Q: The target is a bacterial terminase, or possibly one domain of it: MSLQPDHQGEATSLSISNPRAALALVEHYRKHGFKDAGELLKFIEAFWGLRLPRAKVCPEHTPPAEYVNAAFFEEVQNCVCWANRGGGKTLNGALATWLDSVFKPGCETKILGGSLEQSQKMYSHIQERFATSSFTHLVEGEMLKTFTKMAGGGSIQILTASSKSVRGPHPQKLKLDEVDEIDPELYEAALFIPQTARKIKASIQIYSTMHKAYGLMNRVITEAAESGFRIFKWCIFDVMEKCVGRDCEACALWEDCGGRARNADGFIKIDDAITKKRMASREAWEAEALCLMPSQEGLIYREFDPSIHVVSDIG

The starting minibinder is: SEEERLEAEYEKEQKKYIKKLDEIVDFKLENDGESEEYKKELARLNKEAEKMDKKVSKIKNKIEEVRAQ

Predicted starting complex, target first:
């Protein structure tokens, strides 16, 4: 199982293959802290082998690095990452959780996904980063399938979908992955779980695409300002590799890109994005790649001519 | 004491090692090439870091030996 990037840029050969160097950096920053966002991003590249996209590509969007920085330095409390499919939202959530667990003594984090399998996806990214021989001492005992206790205090726990799983000790951090797939009653109960403790702020962090017109994610985004949720939004172009030397007039992505990928600094291969656009319905492409609100036109046409129309694929 | 002297030496050498690691990260972030010059310089920096790592590890081992007495 490779610990190197699968969705977020090229692996660095620098310090990932040298576990002693990686451990030295961890111990240094545990003792001294990080001075600013630049120092944190350097550590992430050195330790995780990931260069987080940080260029501003699409207007009014945010790169993933902005989320990670704001979350780690607690510059926001509640937030939502509205991101494209394959855009790294689960990996970035795992990274933010790992950073909190390693660098904030006593941080308790609970992870709730739309299914146990989805929650385990975020958790497995975290497990992979602790499984190298240089970092096993950061964990107390072994990492269990749904629970990890940190050697210096704190924990990471996957919650099951039952209401019993949301009870018990209050974490500081609650991570909700694919919120549209979470039972609304469970979601409402989960909002009350986080508590500030041990100088670590309470935070609810949500990660999802917007694939349901009337789901929880739509509500979270629509009500974000009133509810105090900061929105971090990135679409496929915000995490795309830098475009070099392509003929824009011949490019299948041109109508959506408009040339913006020339400023990109991410990891999604342009040819893969072209293939996905060709394969996807227009609705799926807009929702899952461009992070646009799902269209309601299908519902209107269904009312006017139900005999010939199929259910819109908003997913 | 011997332990205090070794701990001071360890801290001094550890700071040098961390500074070298930071230099390596900065070098990688500032370079967008896969050129032979880039690979050669990165290898040189990594070799220097390895020497520092070995020195720091020796001091740490000596401290652990003194503490076990």
């Amino acid at each position: 199982m490779s610990l190197q990037p699968d969705h977020q840029g090229e692996a660095t050969s620098l310090s990932i293959s040298n576990p002693r160097a990686a451990l030295a950096l961890v111990e240094h920053y545990r003792k001294h802290g990080f001075k600013d966002a630049g120092e944190l991003l350097k550590f992430i590249e050195a330790f995780w082998g990931l260069r987080l996209p940080r260029a501003k590509v699409c207007p009014e969007h945010t790169p993933p690095a902005e989320y990670v920085n704001a979350a780690f330095f607690e510059e926001v409390q509640n937030c939502v990452c509205w991101a494209n499919r394959g855009g790294g939202k689960t990996l970035n959530g795992a990274l933010a959780t790992w950073l909190d667990s390693v660098f904030k003594p006593g941080c308790e984090t609970k992870i709730l996904g739309g299914s146990l399998e989805q929650s385990q996806k975020m958790y497995s990214h975290i497990q992979e980063r602790f499984a190298t021989s240089s970092f096993t001492h950061l964990v107390e005992g072994e990492m269990l399938k749904t629970f990890t206790k940190m050697a210096g205090g704190g924990s990471i726990q996957i919650l099951t979908a039952s209401s019993k799983s949301v009870r018990g000790p209050h974490p500081q951090k609650l991570k909700l992955d694919e919120v549209d797939e979470i039972d609304p009653e469970l979601y409402e109960a989960a909002l009350f779980i986080p508590q500030t403790a041990r100088k670590i702020k309470a935070s609810i962090q949500i990660y999802s695409t917007m694939h349901k017109a009337y789901g929880l994610m739509n509500r979270v985004i629509t009500e974000a300002a009133e509810s105090g949720f900061r929105i971090f939004k990135w679409c496929i172009f915000d995490v795309m590799e830098k475009c070099v030397g392509r003929d824009c007039e011949a490019c299948a992505l041109w109508e959506d890109c408009g040339g913006r990928a020339r400023n990109a600094d991410g990891f999604i291969k342009i040819d893969d994005a072209i293939t996905k656009k060709r394969m996807a319905s227009r609705e799926a492409w807009e929702a899952e790649a461009l992070c646009l609100m799902p269209s309601q036109e299908g519902l209107i046409y269904r009312e006017f001519d139900p005999s010939i129309h199929v259910v819109s694929d908003i997913g | 004491s011997e332990e205090e002297r070794l701990e001071a030496e360890y801290e001094k050498e550890q700071k040098k090692y961390i500074k070298k690691l930071d230099e390596i990260v900065d070098f990688k972030l500032e370079n967008d090439g896969e050129s032979e010059e880039y690979k050669k310089e990165l290898a040189r920096l990594n070799k220097e870091a390895e020497k520092m790592d070995k020195k720091v590890s020796k001091i740490k081992n000596k401290i652990e030996e003194v503490r076990a007495q």

A: Every structure and every shift in binding discussed here is computed, not measured.

Q: What is your verdict on p.Lys28Gln: a predicted help, a hindrance, or neither?

A: A predicted help. Lys28, on the binder's first helix, only grazes the target loop at Thr12, Ser13 and Leu14, whereas glutamine rests against target Ser15. A shorter, neutral side chain may suit this uncharged stretch better. This design becomes the incumbent.

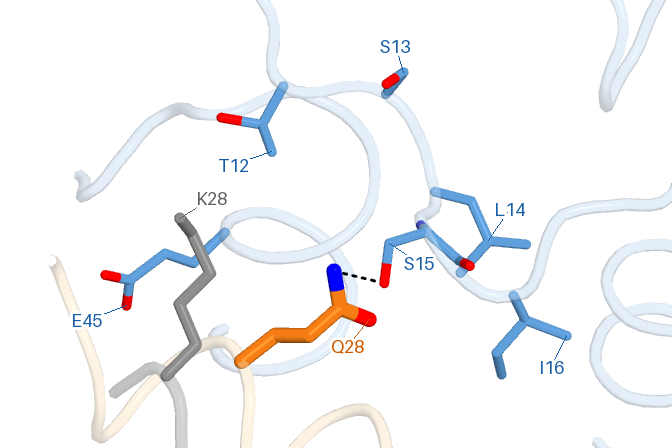
The p.Lys28Gln site near target Ser13, Leu14 and Ser15, with the old side chain gray, the new one orange and target residues blue. Dashes in these pictures mark polar contacts in a single prediction; some don't hold up in repeat predictions, and the text doesn't count them.

Q: Is the design with p.Tyr17His, p.Gln28Pro and p.Leu29Phe predicted to bind more tightly than the incumbent?

A: No, far less tightly, with no reliable placement on the target. The incumbent's Tyr17 touches target Ala24, Gln28 touches target Ser15, and Leu29 lies against target Lys42 and Glu45. Proline disrupts helices, making it a suspect, but the three effects cannot be separated.

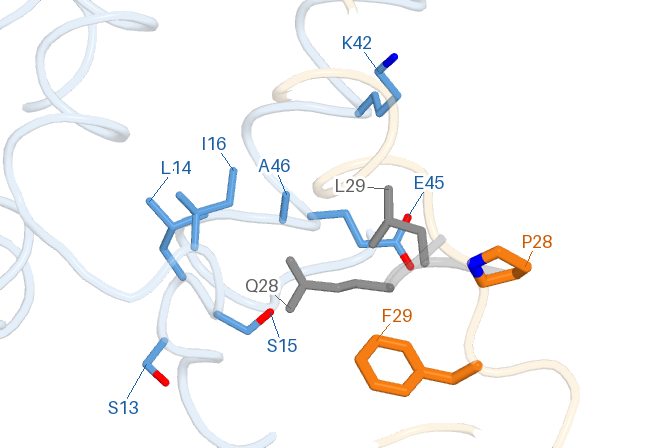
The p.Leu29Phe and p.Gln28Pro sites, overlaid on the earlier pose, near target Ser15, Lys42 and Glu45.

Q: With p.Glu11Pro, p.Ile18Tyr and p.Leu21Met, does modelled binding improve?

A: No; it is much weaker, and no dependable pose emerges. The incumbent's Glu11 forms a salt bridge with target Lys31, while Ile18 and Leu21 cover a largely hydrophobic target patch around Ala21, Ala24 and Leu25. Either the proline or the reshaped packing could be responsible.

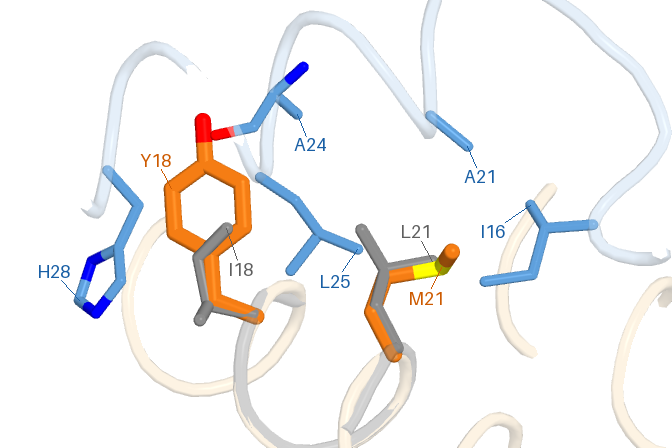
The p.Ile18Tyr and p.Leu21Met sites, overlaid on the earlier pose, near target Ala21, Ala24 and Leu25.

Q: Any predicted benefit from p.Tyr17Phe, p.Gln28Arg and p.Asp53Met?

A: None. Together they are a major liability, leaving the binder's position uncertain. Methionine cannot reproduce the salt bridge from Asp53, on the second helix, to target Arg20. Arginine restores a long cation at binder position 28, and Tyr17 loses its hydroxyl. Each one's share is unknown.

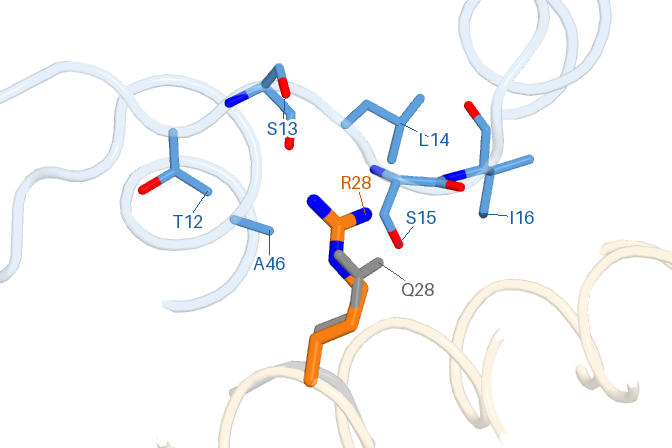
The p.Gln28Arg site, overlaid on the earlier pose, near target Ser13, Leu14 and Ser15.

Q: True or false: p.Leu29Asn would boost predicted affinity.

A: False; predicted affinity drops sharply, and no convincing pose remains. Leu29 lies against target Lys42 and Glu45, whose side chains have nonpolar stems. Asparagine's polar amide probably suits that contact poorly, and it is also a weak helix former.

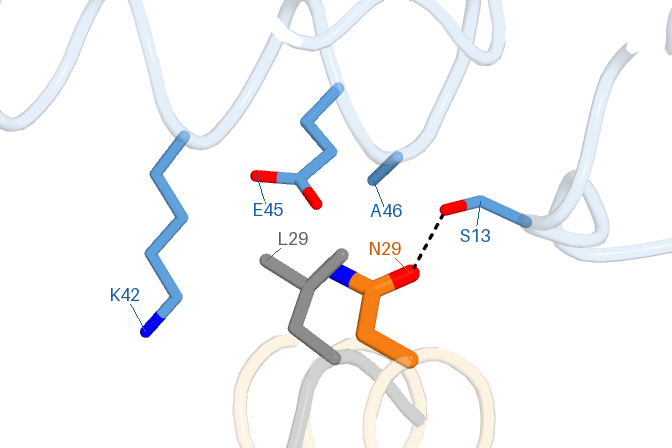
The p.Leu29Asn site near target Lys42, Glu45 and Ala46.

Q: How would you judge p.Asp22Gln: help, hindrance, or neither?

A: A large predicted help. Position 22 trades a salt bridge with target Lys42 for a hydrogen bond to target Tyr29. Binder Gln28 gains contact with target Leu14, although the Glu11 salt bridge and Val25's contact with target Lys42 disappear. Glutamine's longer reach may matter more than the charge, especially as binder Asp26 still pairs with that lysine. This is the new incumbent.

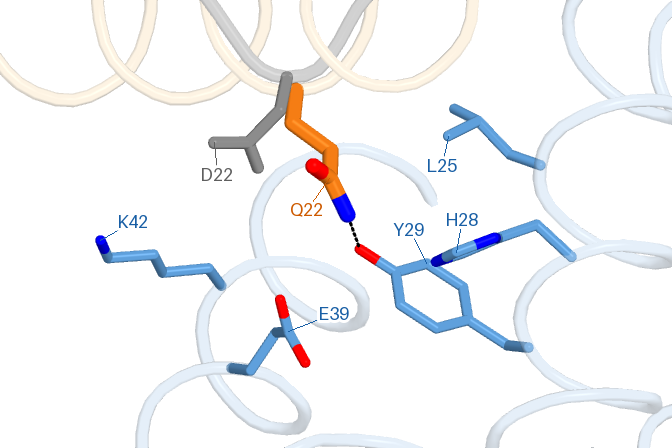
The p.Asp22Gln site near target Tyr29, Glu39 and Lys42.

Q: Does the p.Asp53Glu design bind more tightly than the incumbent in the model?

A: No, about as tightly. Glutamate keeps the salt bridge to target Arg20 and also lies against it, but binder Ser57 loses its hydrogen bond to that arginine, and binder Ile24 leaves target Ile16. The changes may offset each other, and Asp53 stays.

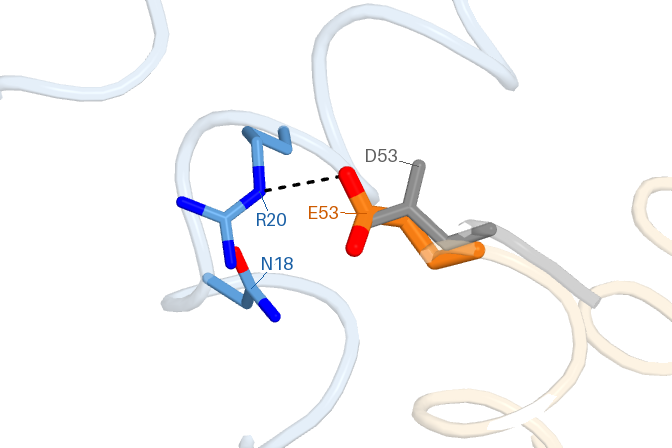
The p.Asp53Glu site near target Asn18 and Arg20.

Q: Do p.Leu21Asp, p.Asp26Gln and p.Gln28Met together strengthen predicted binding?

A: No; predicted binding is far weaker. The binder leaves its usual site around target Ile16, Leu25 and Lys42. Asp21 now hydrogen-bonds to target Thr160 and the Ala161 backbone, Gln26 meets target Glu185 and Leu186, and Met28 meets target Lys164 and Ser165. Charging a hydrophobic contact and removing a salt bridge could both disfavor the original site.

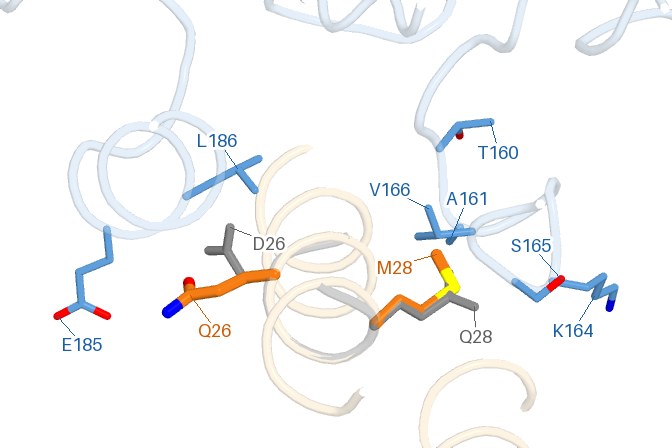
The p.Gln28Met and p.Asp26Gln sites, with the old binder overlaid on the new pose, near target Lys164, Ser165, Glu185 and Leu186.

Q: Is any benefit expected from p.Leu29Ile?

A: No predicted benefit, no harm. Like leucine, isoleucine sits against target Lys42 and Glu45, and binder Val25 regains contact with that lysine. Either nonpolar shape seems acceptable, and the incumbent keeps Leu29.

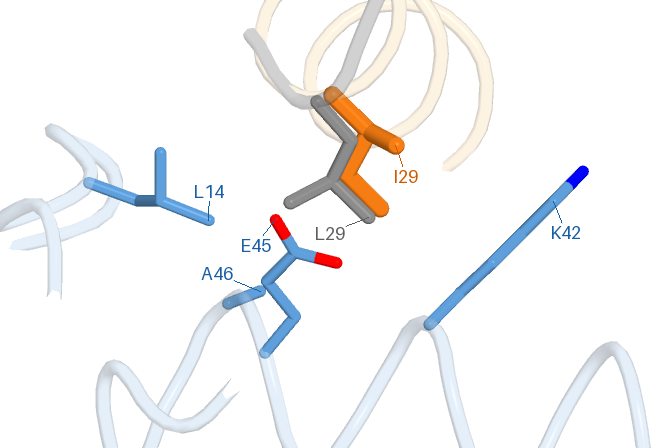
The p.Leu29Ile site near target Lys42, Glu45 and Ala46.

Q: True or false: p.Gln22Phe would raise computed affinity.

A: False; computed affinity falls steeply. The ring packs against target Leu25, Tyr29 and Lys42 but cannot make glutamine's hydrogen bond to that tyrosine. Binder Leu29 loses contact with target Lys42, although the Glu11 salt bridge returns. The site apparently values a well-placed polar group over hydrophobic bulk.

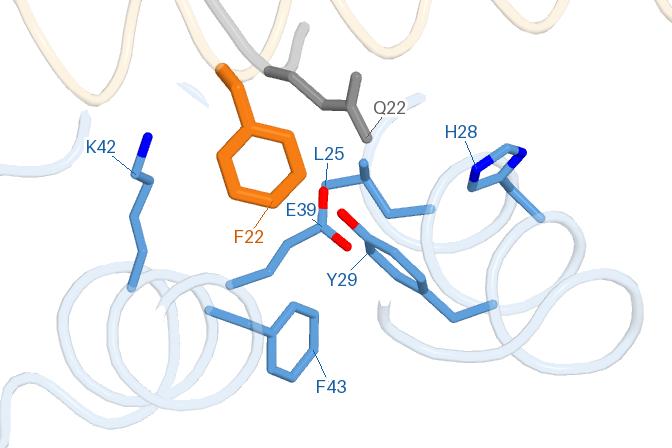
The p.Gln22Phe site near target Leu25, Tyr29 and Lys42.

Q: Could you give your verdict on p.Leu42Tyr?

A: Neither help nor hindrance, as predicted. Leu42, on the binder's second helix, rests against target Ser15. Tyrosine instead hydrogen-bonds to that serine's backbone, while binder Gln28 loses contact with target Leu14. The exchange looks even, and Leu42 remains.

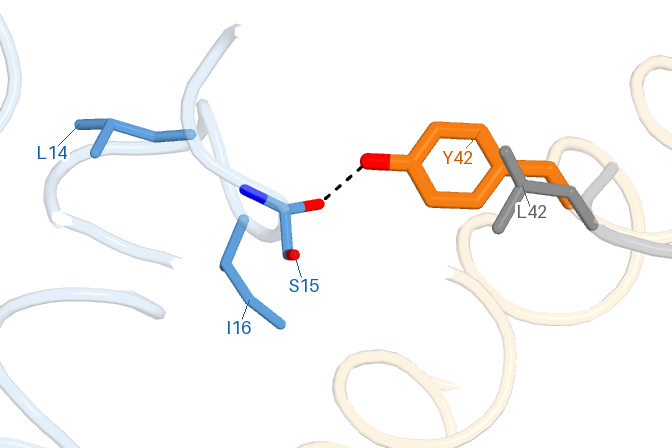
The p.Leu42Tyr site near target Leu14, Ser15 and Ile16.

Q: Is binding expected to be tighter with p.Tyr17Leu, p.Leu29Glu and p.Asn46Ile?

A: No, much weaker, and the model cannot settle on a pose. Isoleucine cannot keep Asn46's hydrogen bond to target Ser15, and leucine removes the ring beside target Ala24. Glutamate would put a negative charge near target Glu45. Any of these might contribute.

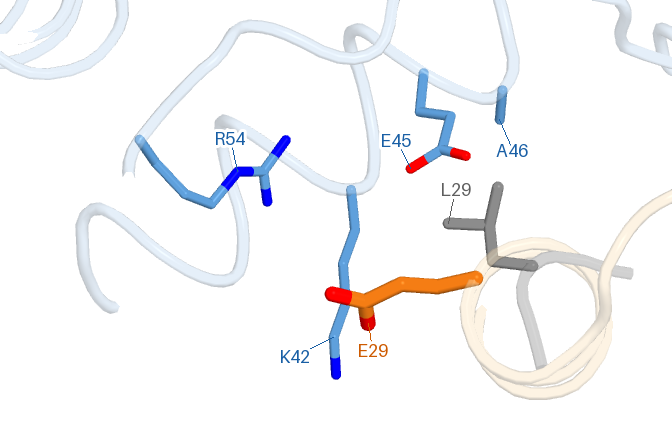
The p.Leu29Glu site near target Lys42, Glu45 and Ala46.

Q: Compared with the incumbent, does the design with p.Ile18Pro, p.Leu21Met and p.Val25Ala bind more tightly in the predictions?

A: No; predicted binding is far weaker, without a trustworthy pose. Ile18 normally contacts target Ala24, Leu25 and His28; Leu21 contacts target Ile16, Ala21 and Leu25; and Val25 contacts target Ala46. Altering this whole hydrophobic stripe, with a proline in mid-helix, plausibly dismantles the interface's center.

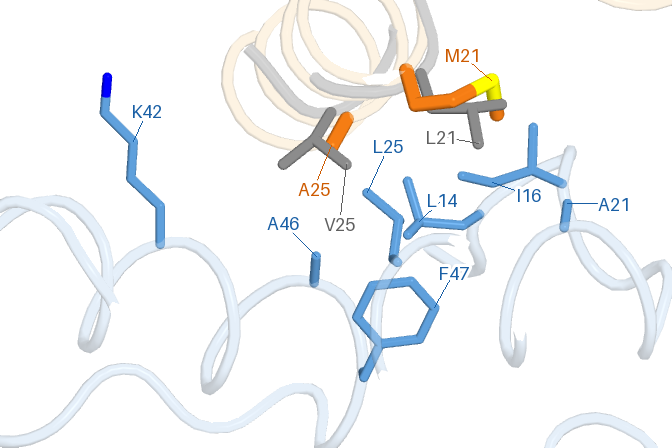
The p.Leu21Met and p.Val25Ala sites, overlaid on the earlier pose, near target Ile16, Leu25 and Ala46.

Q: Any modelled gain from p.Glu11Gln, p.Leu21Lys and p.Val25Ala?

A: None. They are a severe predicted liability, and no credible pose forms. The incumbent's Glu11 hardly reaches target Lys31, so suspicion falls more on placing a charge against target Ile16 and Leu25 and shrinking the side chain facing target Ala46. Neither is tested alone.

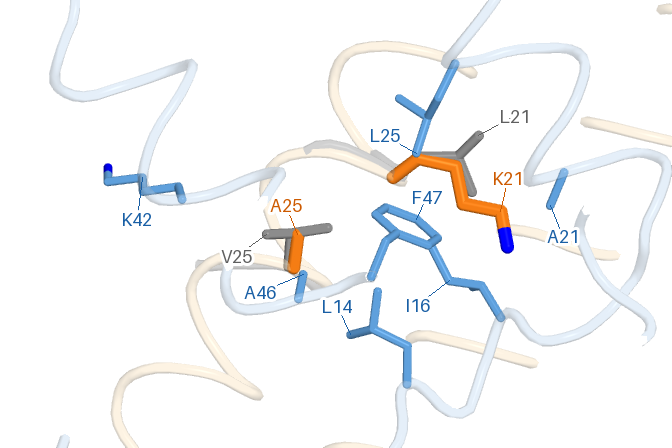
The p.Leu21Lys and p.Val25Ala sites, overlaid on the earlier pose, near target Ile16, Leu25 and Ala46.

Q: True or false: p.Leu29Ala would increase predicted affinity.

A: False; predicted affinity stays about level. Alanine still touches target Lys42 but no longer Glu45. Binder Tyr17 and Val25 gain contacts with target Ala21 and Lys42 respectively, while Gln28 loses its hydrogen bond to the target Ser15 backbone. Bulk seems dispensable here, so asparagine's problem was probably polarity or helix stability. Leu29 is retained.

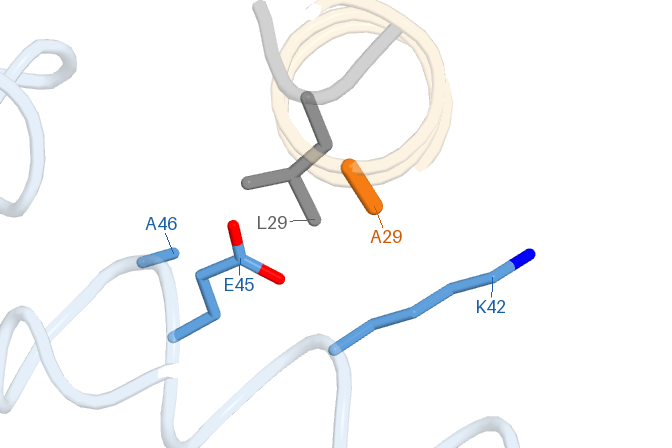
The p.Leu29Ala site near target Lys42, Glu45 and Ala46.

Q: What of p.Glu3Leu, p.Lys15Met and p.Val25Ile: help, hindrance, or neither?

A: A predicted help. Met15 rests against target His28, where lysine made no lasting contact. Ile25 keeps valine's contact with target Ala46 and also reaches target Ile16. Position 3 has no persistent target contact either way. Binder Glu11 again pairs with target Lys31, and Gln22 adds a hydrogen bond to target Glu39. Broader nonpolar packing may explain the gain, though no replacement can be credited individually. All three enter the incumbent.

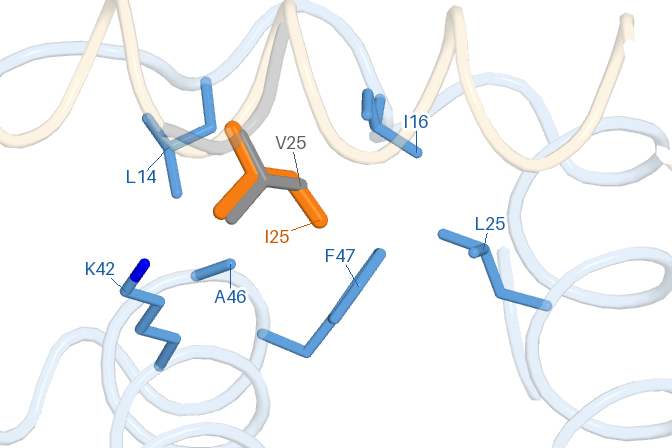
The p.Val25Ile site near target Ile16, Ala46 and Phe47.

Q: On this incumbent, does p.Asp53Glu give tighter predicted binding?

A: No, essentially the same. Glutamate again preserves the salt bridge with target Arg20 and adds packing against it. The charge appears to matter more than the length, and Asp53 stays.

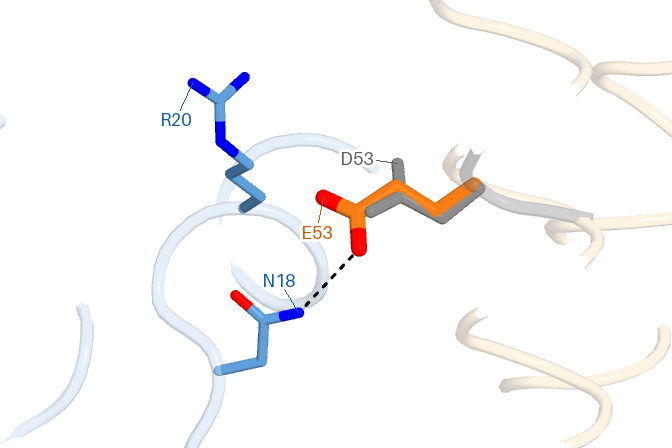
The p.Asp53Glu site beside target Arg20 and Asn18.

Q: Which design is best overall?

A: The one carrying p.Glu3Leu, p.Lys15Met, p.Asp22Gln, p.Val25Ile and p.Lys28Gln, predicted to bind far better than the start, with a confidently modelled interface: SELERLEAEYEKEQMKYIKKLQEIIDFQLENDGESEEYKKELARLNKEAEKMDKKVSKIKNKIEEVRAQ

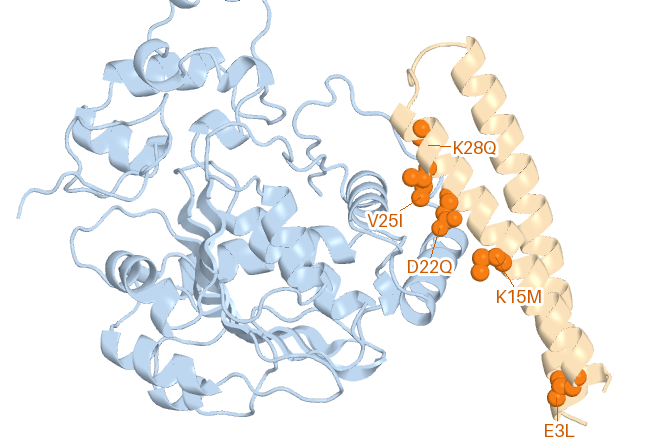
The final complex, with the target pale blue, the binder pale orange and side chains that differ from the start as orange spheres.

Q: What does this target want from a binder?

A: The predictions favor an intact first helix with a hydrophobic stripe: Met15, Tyr17, Ile18, Leu21, Ile24 and Ile25, facing target Ile16, Ala21, Ala24, Leu25, His28 and Ala46. Binder position 29 accepts leucine, isoleucine or alanine.

The best-supported gains come from two binder glutamines: Gln22, which hydrogen-bonds to target Tyr29 and Glu39, and Gln28, which engages the target loop from Ser13 to Ser15. Binder Leu42 and Asn46 also meet that loop. Acidic binder residues at 11, 26 and 53 pair with target Lys31, Lys42 and Arg20 respectively, and Ser57 hydrogen-bonds to the same arginine.

The predictions disfavor phenylalanine at binder position 22 and asparagine at 29. Prolines in the first helix and charges at position 21 also look worth avoiding, though that evidence comes only from combined replacements.